The target was the bacterial UPF0225 protein NIES30_14105.

Target sequence: MGIGATDGCPCGSGESFGGCCQPYLRGKVGAPTAEALMRSRYTAYHQGNIDYLIATHHPTQRYGGQRAAIGQSVAATTWLGLRVIATEAGQVADSKGIVEFIAYYADPRPGQVHERSRFVRQKQRWFYLDGDALPPVEPKRSDPCWCGSGQKYKACHGR

Starting binder: MSKVEKAKENAEEFLKELKKEKFSKDVEKYLKEAIKLAEEMLKKNKIEDMVEIGLKISEAADEAHALGYSEKFYKVVIRYVIRLLRVLLF

Predicted structure:
């Protein structure tokens, strides 16, 4: 782990790492909602936790070469932040959920992954299933910055 | 659009770039291989198959780079492969 429990969680929830994604990444407890799983998977990408990403990917969607491919992506990518745009279902009592998000990265130029992701819960565990790619969305200069700082984009990562 | 469709868009853009750019003759073998693999990408419909091809493309670039061949070729190819993997695997 490259961050401490009292640090802000990389997923941008506004909570500490220890109070947000860390328990899920440690395997102490499963993510209780689709959104919590999505946030923890983003944090796993941020930290290079490949085991967590494979374990939370639905078993029917796993394939040979996946570990190597994730490893190459993680090694080449600096993840800058996550913005959860919307959710549909995916709550503690649901068995299906959808999370739309934008994950921001540098390579070394700014970029984004905008996806509408499908999640399923089976045997009391949420899994990422698959998703659809969506067009990029440019933050407006006056929008709150996606990093969770509370500053406008133009005064933060849009400088 | 589906991740497969987006990956095919990216492969078409990559092919145009590979054919348009001037590269040192030392990478000619690797350039031909990258083009062939990107054309194969356009025929695939499963994420696993597309990821496998992307890894083969990066291996070709890595091999050329390890031999000290064109840095420009390496950067163009690796940028494409990483963008592909971000689309397919997130």
């Amino acid at each position: 782990m490259g961050i401490g429990a009292t640090d802000g969680c990389p997923c941008g929830s506004g909570e500490s790492f220890g109070g947000c994604c860390q328990p899920y990444l440690r395997g102490k407890v499963g993510a209780p909602t689709a959104e919590a799983l999505m946030r923890s998977r983003y944090t796993a990408y941020h930290q290079g936790n490949i085991d967590y990403l494979i374990a939370t990917h639905h078993p029917t969607q796993r394939y040979g070469g996946q570990r190597a491919a994730i490893g190459q992506s993680v090694a080449a990518t600096t993840w800058l932040g996550l913005r959860v745009i919307a959710t549909e279902a995916g709550q503690v009592a649901d068995s299906k959920g959808i999370v739309e998000f934008i994950a921001y990265y540098a390579d070394p130029r700014p970029g984004q992954v905008h996806e509408r992701s499908r999640f399923v819960r089976q045997k009391q565990r949420w899994f990422y299933l698959d998703g659809d790619a969506l067009p990029p969305v440019e933050p407006k200069r006056s929008d709150p910055c996606w990093c969770g700082s509370g500053q406008k984009y133009k005064a933060c990562h849009g400088r | 659009m589906s991740k497969v469709e987006k990956a095919k868009e990216n492969a078409e853009e990559f092919l145009k770039e590979l054919k348009k750019e001037k590269f040192s003759k030392d990478v000619e073998k690797y350039l031909k291989e990258a083009i062939k693999l990107a054309e194969e990408m356009l025929k695939k419909n499963k994420i696993e198959d597309m990821v496998e091809i992307g890894l083969k493309i990066s291996e070709a670039a890595d091999e050329a780079h390890a031999l000290g061949y064109s840095e420009k070729f390496y950067k163009v190819v690796i940028r494409y492969v990483i963008r592909l993997l971000r689309v397919l695997l997130f």

All structures and binding changes came from a computational model assessing predicted interfaces, and none was measured.

With Glu48Leu in place in round 1, the binder was predicted to underperform the parent sequence. Both side chains lay against target Tyr63 from the binder's third helix, so the contacts did not explain the drop. Glu48 stayed.

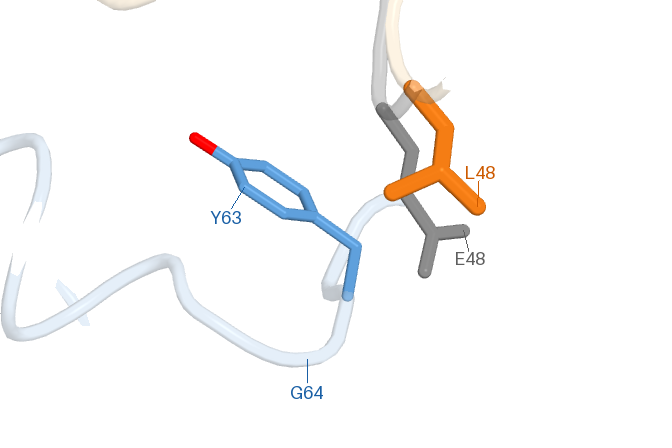
Glu48Leu beside target Tyr63 and Gly64, with the old side chain gray, the new one orange and target residues blue. These views use one predicted model apiece and draw its polar contacts as dashes; the text goes by what most predictions agree on, which may be fewer bonds.

Round 2 made Arg79Tyr, and predicted binding went up. The arginine, in the binder's fourth helix, had no lasting partner, whereas the tyrosine rested against target Asp107 and Arg109. An uncharged ring probably suited this loop better than another positive charge near Arg109. The edit was kept.

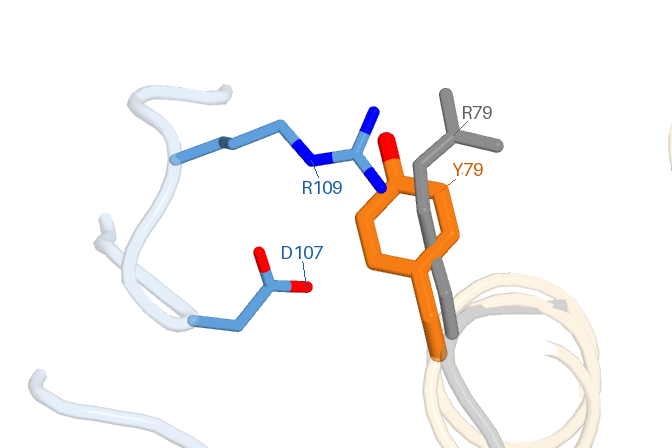
Arg79Tyr with target Asp107 and Arg109.

With Met1Thr + Lys3His + Glu48Trp in round 3, the binder was modelled to bind far less tightly, and the edits were dropped. Binder Lys3 had formed a salt bridge with target Glu115 and a hydrogen bond with target Tyr128, which a shorter, mostly neutral histidine might not sustain. However, the variant could not be placed reliably on the target, and no single edit could be blamed.

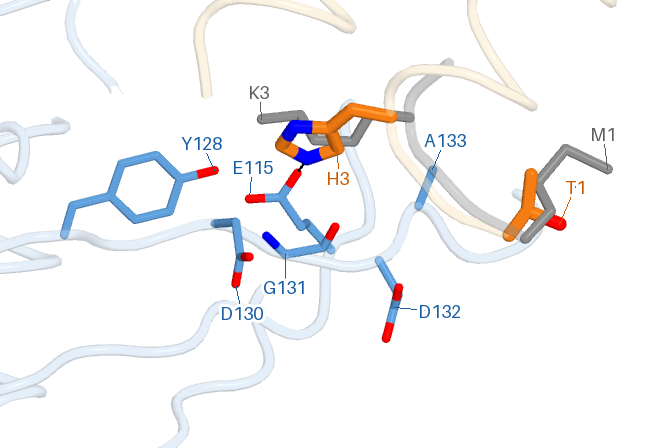
Lys3His and Met1Thr near target Glu115, Tyr128 and Ala133.

Where Glu48Val was made in round 4, computed affinity was preserved. Valine met target Tyr63 as glutamate had, suggesting that the charge was dispensable, though why leucine had fared worse remained unclear. The parent sequence kept Glu48.

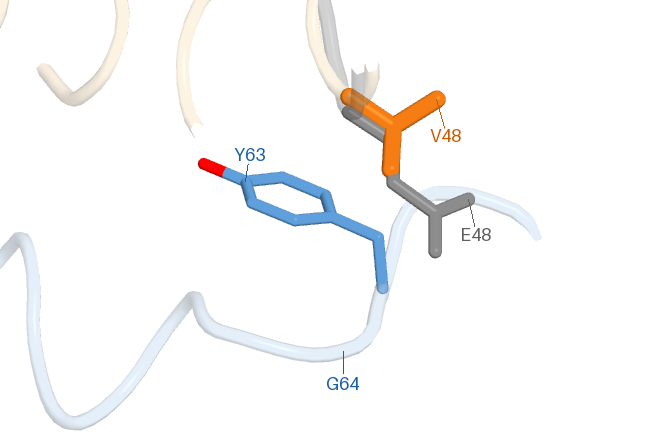
Glu48Val beside target Tyr63 and Gly64.

Following Ser58Leu in round 5, the binder was expected to bind more tightly. This third-helix position traded a hydrogen bond to target Gln72 for nonpolar contact with the same residue. Covering the glutamine's side chain may have been worth more than a bond that water could also supply. Leu58 was carried forward.

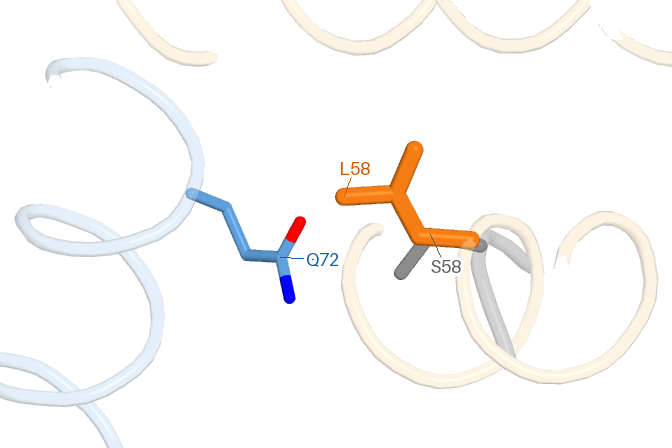
Ser58Leu with target Gln72.

Round 6 changed the binder by Met1Leu + Leu58Tyr + Ile82Asp, and a large predicted impairment followed. Binder Leu1 kept the backbone hydrogen bond to target Ala133, and Tyr58 still met target Gln72. In the fourth helix, Ile82 had nestled against target Gln72, Ser73 and Ala76, but aspartate only grazed Ala76. A charge there was a plausible cause, though untested alone. None of the edits was kept.

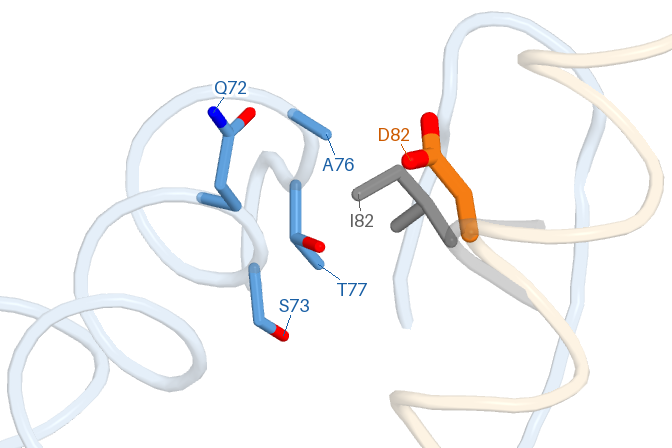
Ile82Asp near target Gln72, Ser73, Ala76 and Thr77.

With Glu52Asp in place in round 7, the binder was predicted to match the parent sequence. The third-helix glutamate had no persistent contact, and aspartate only brushed target Gly64 and Gly65, so neither acid seemed to contribute much. Glu52 stayed.

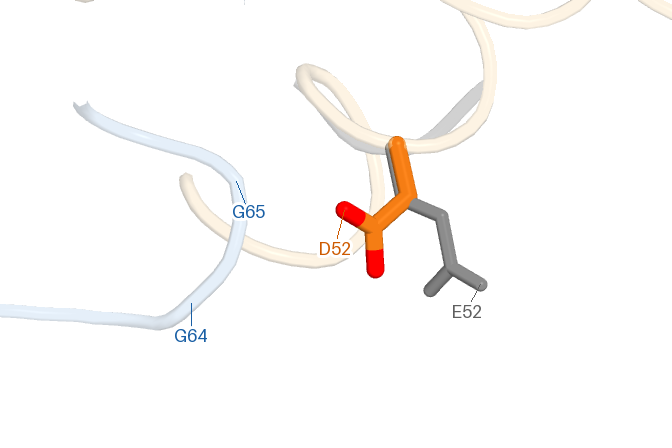
Glu52Asp near target Gly64 and Gly65.

Round 8 made Arg83Lys, and modelled binding stayed put. Both residues offered a positive charge from the fourth helix and scarcely reached target Tyr105, consistent with a peripheral position. The parent sequence was unchanged.

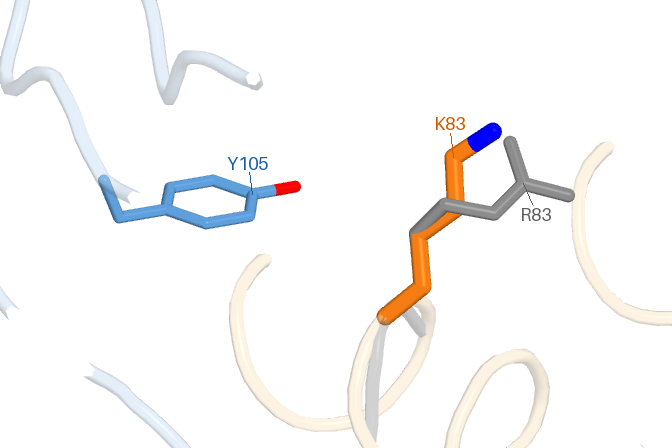
Arg83Lys beside target Tyr105.

With Val87Lys in round 9, the binder was predicted to bind less tightly. The fourth-helix valine had only skimmed target Glu115, while lysine hydrogen-bonded to the backbone of target Gln112. That bond may not have repaid the cost of drawing a flexible, charged side chain out of water. Val87 was retained.

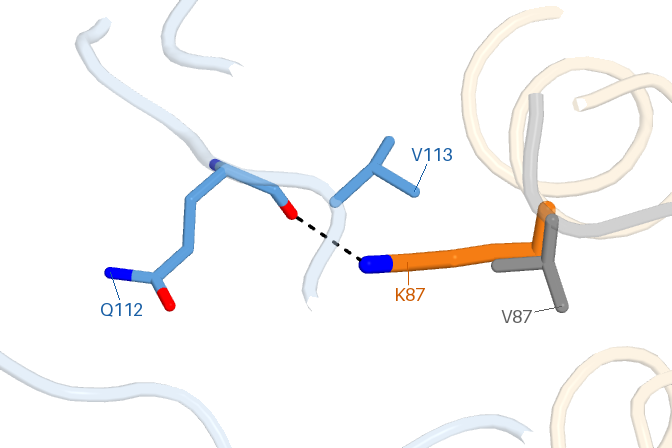
Val87Lys with target Gln112 and Val113.

Where Ile78Arg + Arg83Lys + Leu84Ile were made in round 10, all in the fourth helix, computed affinity climbed. Binder Ile78 had hardly reached target Ala76, whereas the longer arginine hydrogen-bonded to target Gln72. Lys83 remained marginal, and neither residue at 84 engaged the target steadily. Elsewhere, binder Phe90 gained a backbone hydrogen bond to target Arg41 and lost contact with target Tyr42. Arg78 was a plausible contributor, but was not tested alone. All three edits entered the parent sequence.

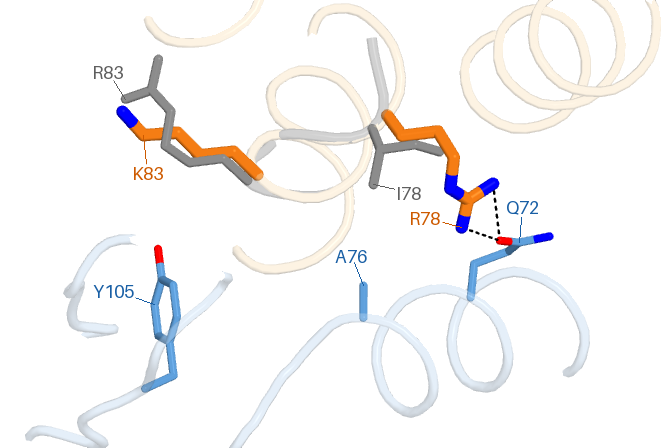
Ile78Arg and Arg83Lys with target Gln72, Ala76 and Tyr105.

With Lys3Tyr in place in round 11, the modelled binder fell short of the parent sequence. From the first helix, tyrosine hydrogen-bonded to target Glu115, Tyr128 and the Gly131 backbone, and spread onto Asp130 and Asp132. It could not preserve the salt bridge to Glu115, however, and this acidic patch probably valued positive charge over broader contact. Lys3 stayed.

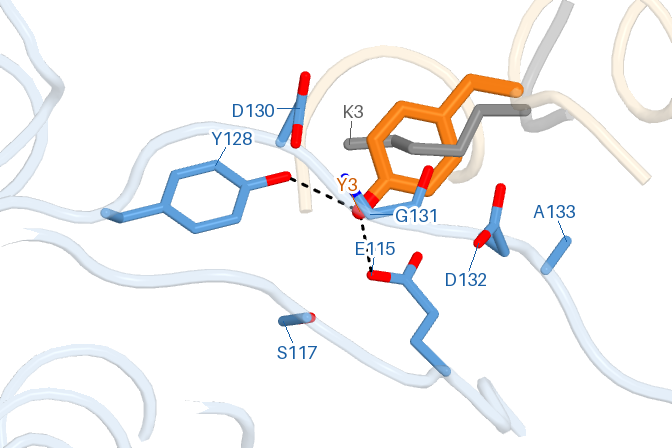
Lys3Tyr among target Glu115, Tyr128, Asp130, Gly131 and Asp132.

Round 12 changed the binder by Glu48Asn + Leu55Gly + Tyr79Phe, and the predicted result was a severe impairment. Asn48 still met target Tyr63, but glycine gave up the leucine's contacts with target Gly65 and Ala68 and may also have loosened the third helix. Phe79, lacking the hydroxyl, kept target Asp107 but lost Arg109. These effects could not be separated, and the set was discarded.

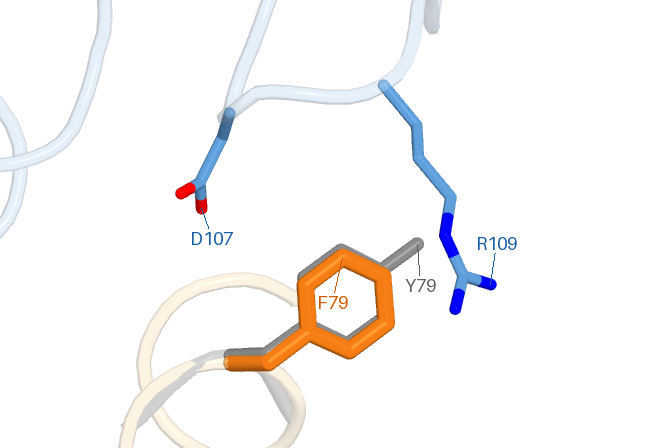
Tyr79Phe with target Asp107 and Arg109.

With Lys3Phe in round 13, the binder was expected to hold the target less tightly. The ring lay along target Glu115 and Gly131 to Ala133, without the lysine's salt bridge or its hydrogen bond to target Tyr128. As with tyrosine, the missing charge was the likely cost, and Lys3 was retained.

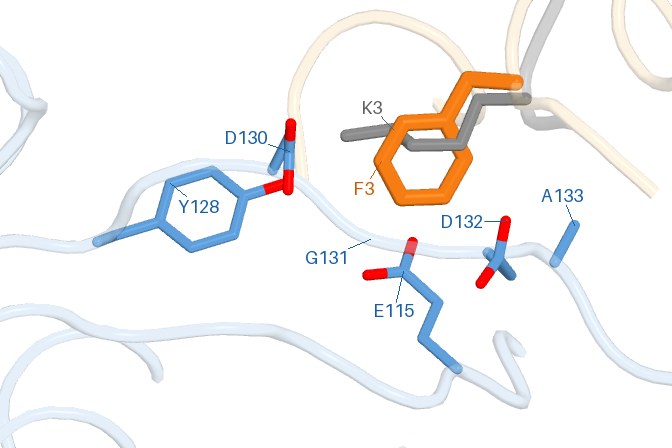
Lys3Phe near target Glu115, Tyr128 and Asp130 to Ala133.

Where Ile82Gln was made in round 14, predicted affinity fell. Glutamine still touched target Ala76 and hydrogen-bonded to the backbone of target Gln72, but binder Tyr79 parted from target Asp107. A polar amide seemed a poor substitute for a compact hydrophobic group against this target helix. Ile82 stayed.

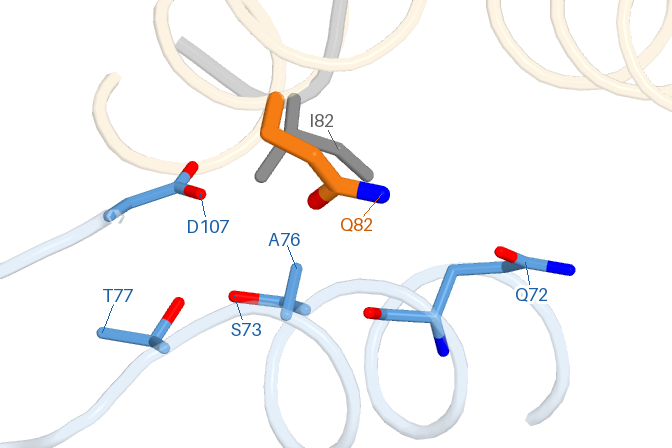
Ile82Gln near target Gln72, Ala76 and Asp107.

Following Ile82His in round 15, the binder was modelled to bind less tightly. Histidine met target Gln72 and Ala76 as isoleucine had, yet binder Leu55 lost target Gly65 and Ala68, and binder Tyr79 lost target Asp107. The polar ring may have altered how the helices sat on the target. The edit was dropped.

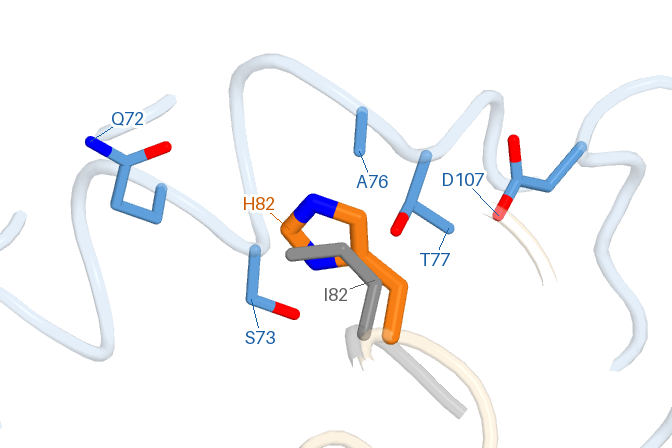
Ile82His near target Gln72, Ala76 and Asp107.

Round 16 changed the binder by Arg78Ile + Ile82His + Lys83Arg, and computed binding was impaired. Restoring Ile78 removed that position's hydrogen bond to target Gln72. His82 lay against target Gln72 and Ala76, and Arg83 only brushed target Tyr105. Because His82 had been unfavorable alone, the result did not establish the value of Arg78. The parent sequence stood.

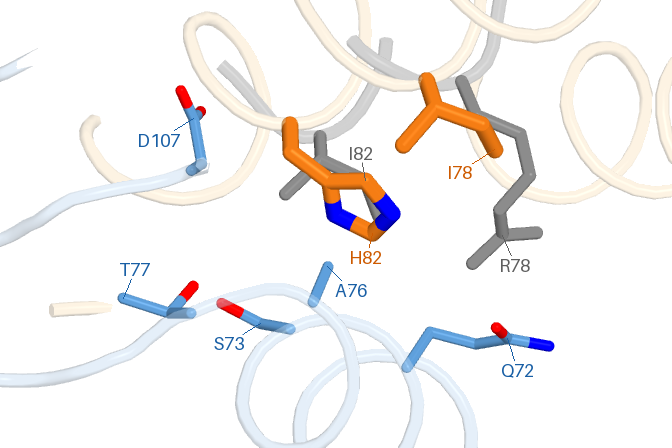
Ile82His and Arg78Ile with target Gln72, Ser73 and Ala76.

With Ile47Val + Ile82Arg + Arg86Leu in place in round 17, the binder was predicted to underperform the parent sequence. Val47, in the third helix, kept contact with target Tyr63. Arg82 bonded to the backbone of target Gln72 and formed a salt bridge with target Asp107, but left Ala76. One turn along the fourth helix, Leu86 touched target Ser73, Trp79 and Tyr105 but lacked the arginine's hydrogen bonds to Thr77 and Tyr105 and its salt bridge to Asp107. The relocated charge apparently could not replace that network, though the edits were not separated. None was kept.

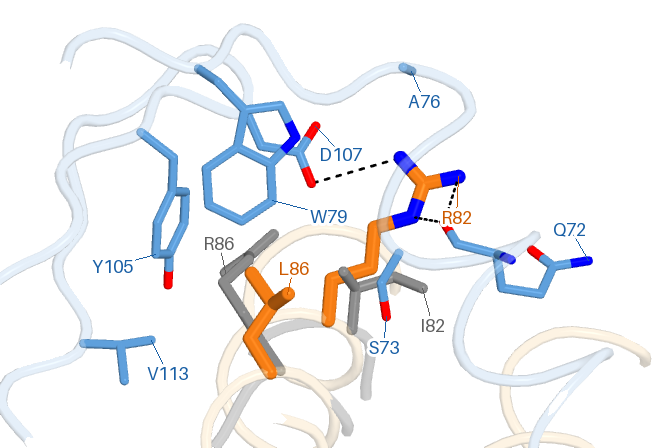
Arg86Leu and Ile82Arg among target Gln72, Trp79, Tyr105 and Asp107.

The best design came from round 10 and was predicted to bind far better than the start. It carried Ser58Leu + Ile78Arg + Arg79Tyr + Arg83Lys + Leu84Ile.

Final binder: MSKVEKAKENAEEFLKELKKEKFSKDVEKYLKEAIKLAEEMLKKNKIEDMVEIGLKILEAADEAHALGYSEKFYKVVRYYVIKILRVLLF

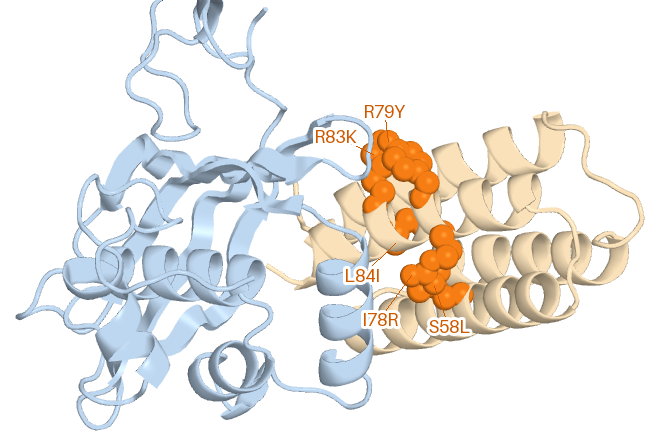
The final complex, with the target pale blue, the binder pale orange and side chains that differ from the start as orange spheres.

Overall, the predictions favored an interface carried by the binder's fourth helix and C-terminus. Binder Phe90 sat among target Met38, Tyr45, Trp79, Phe101, Ala103 and Val113, with binder Leu89 against target Ala69 and Ile70. Both sites appeared suited to hydrophobic side chains, although neither was varied. Elsewhere on the binder, the predictions favored isoleucine at 82, leucine at 58 against target Gln72, tyrosine at 79 against target Asp107 and Arg109, and a positive lysine at 3 beside target Glu115. Support for hydrogen-bonding arginines at 78 and 86, and for leucine at 55, came only from contacts and combined edits.

Binder positions 52 and 83 tolerated conservative swaps, and 48 accepted valine but not leucine. The predictions disfavored aromatic rings at 3, polar or charged residues at 82 and lysine at 87, even where these made new hydrogen bonds.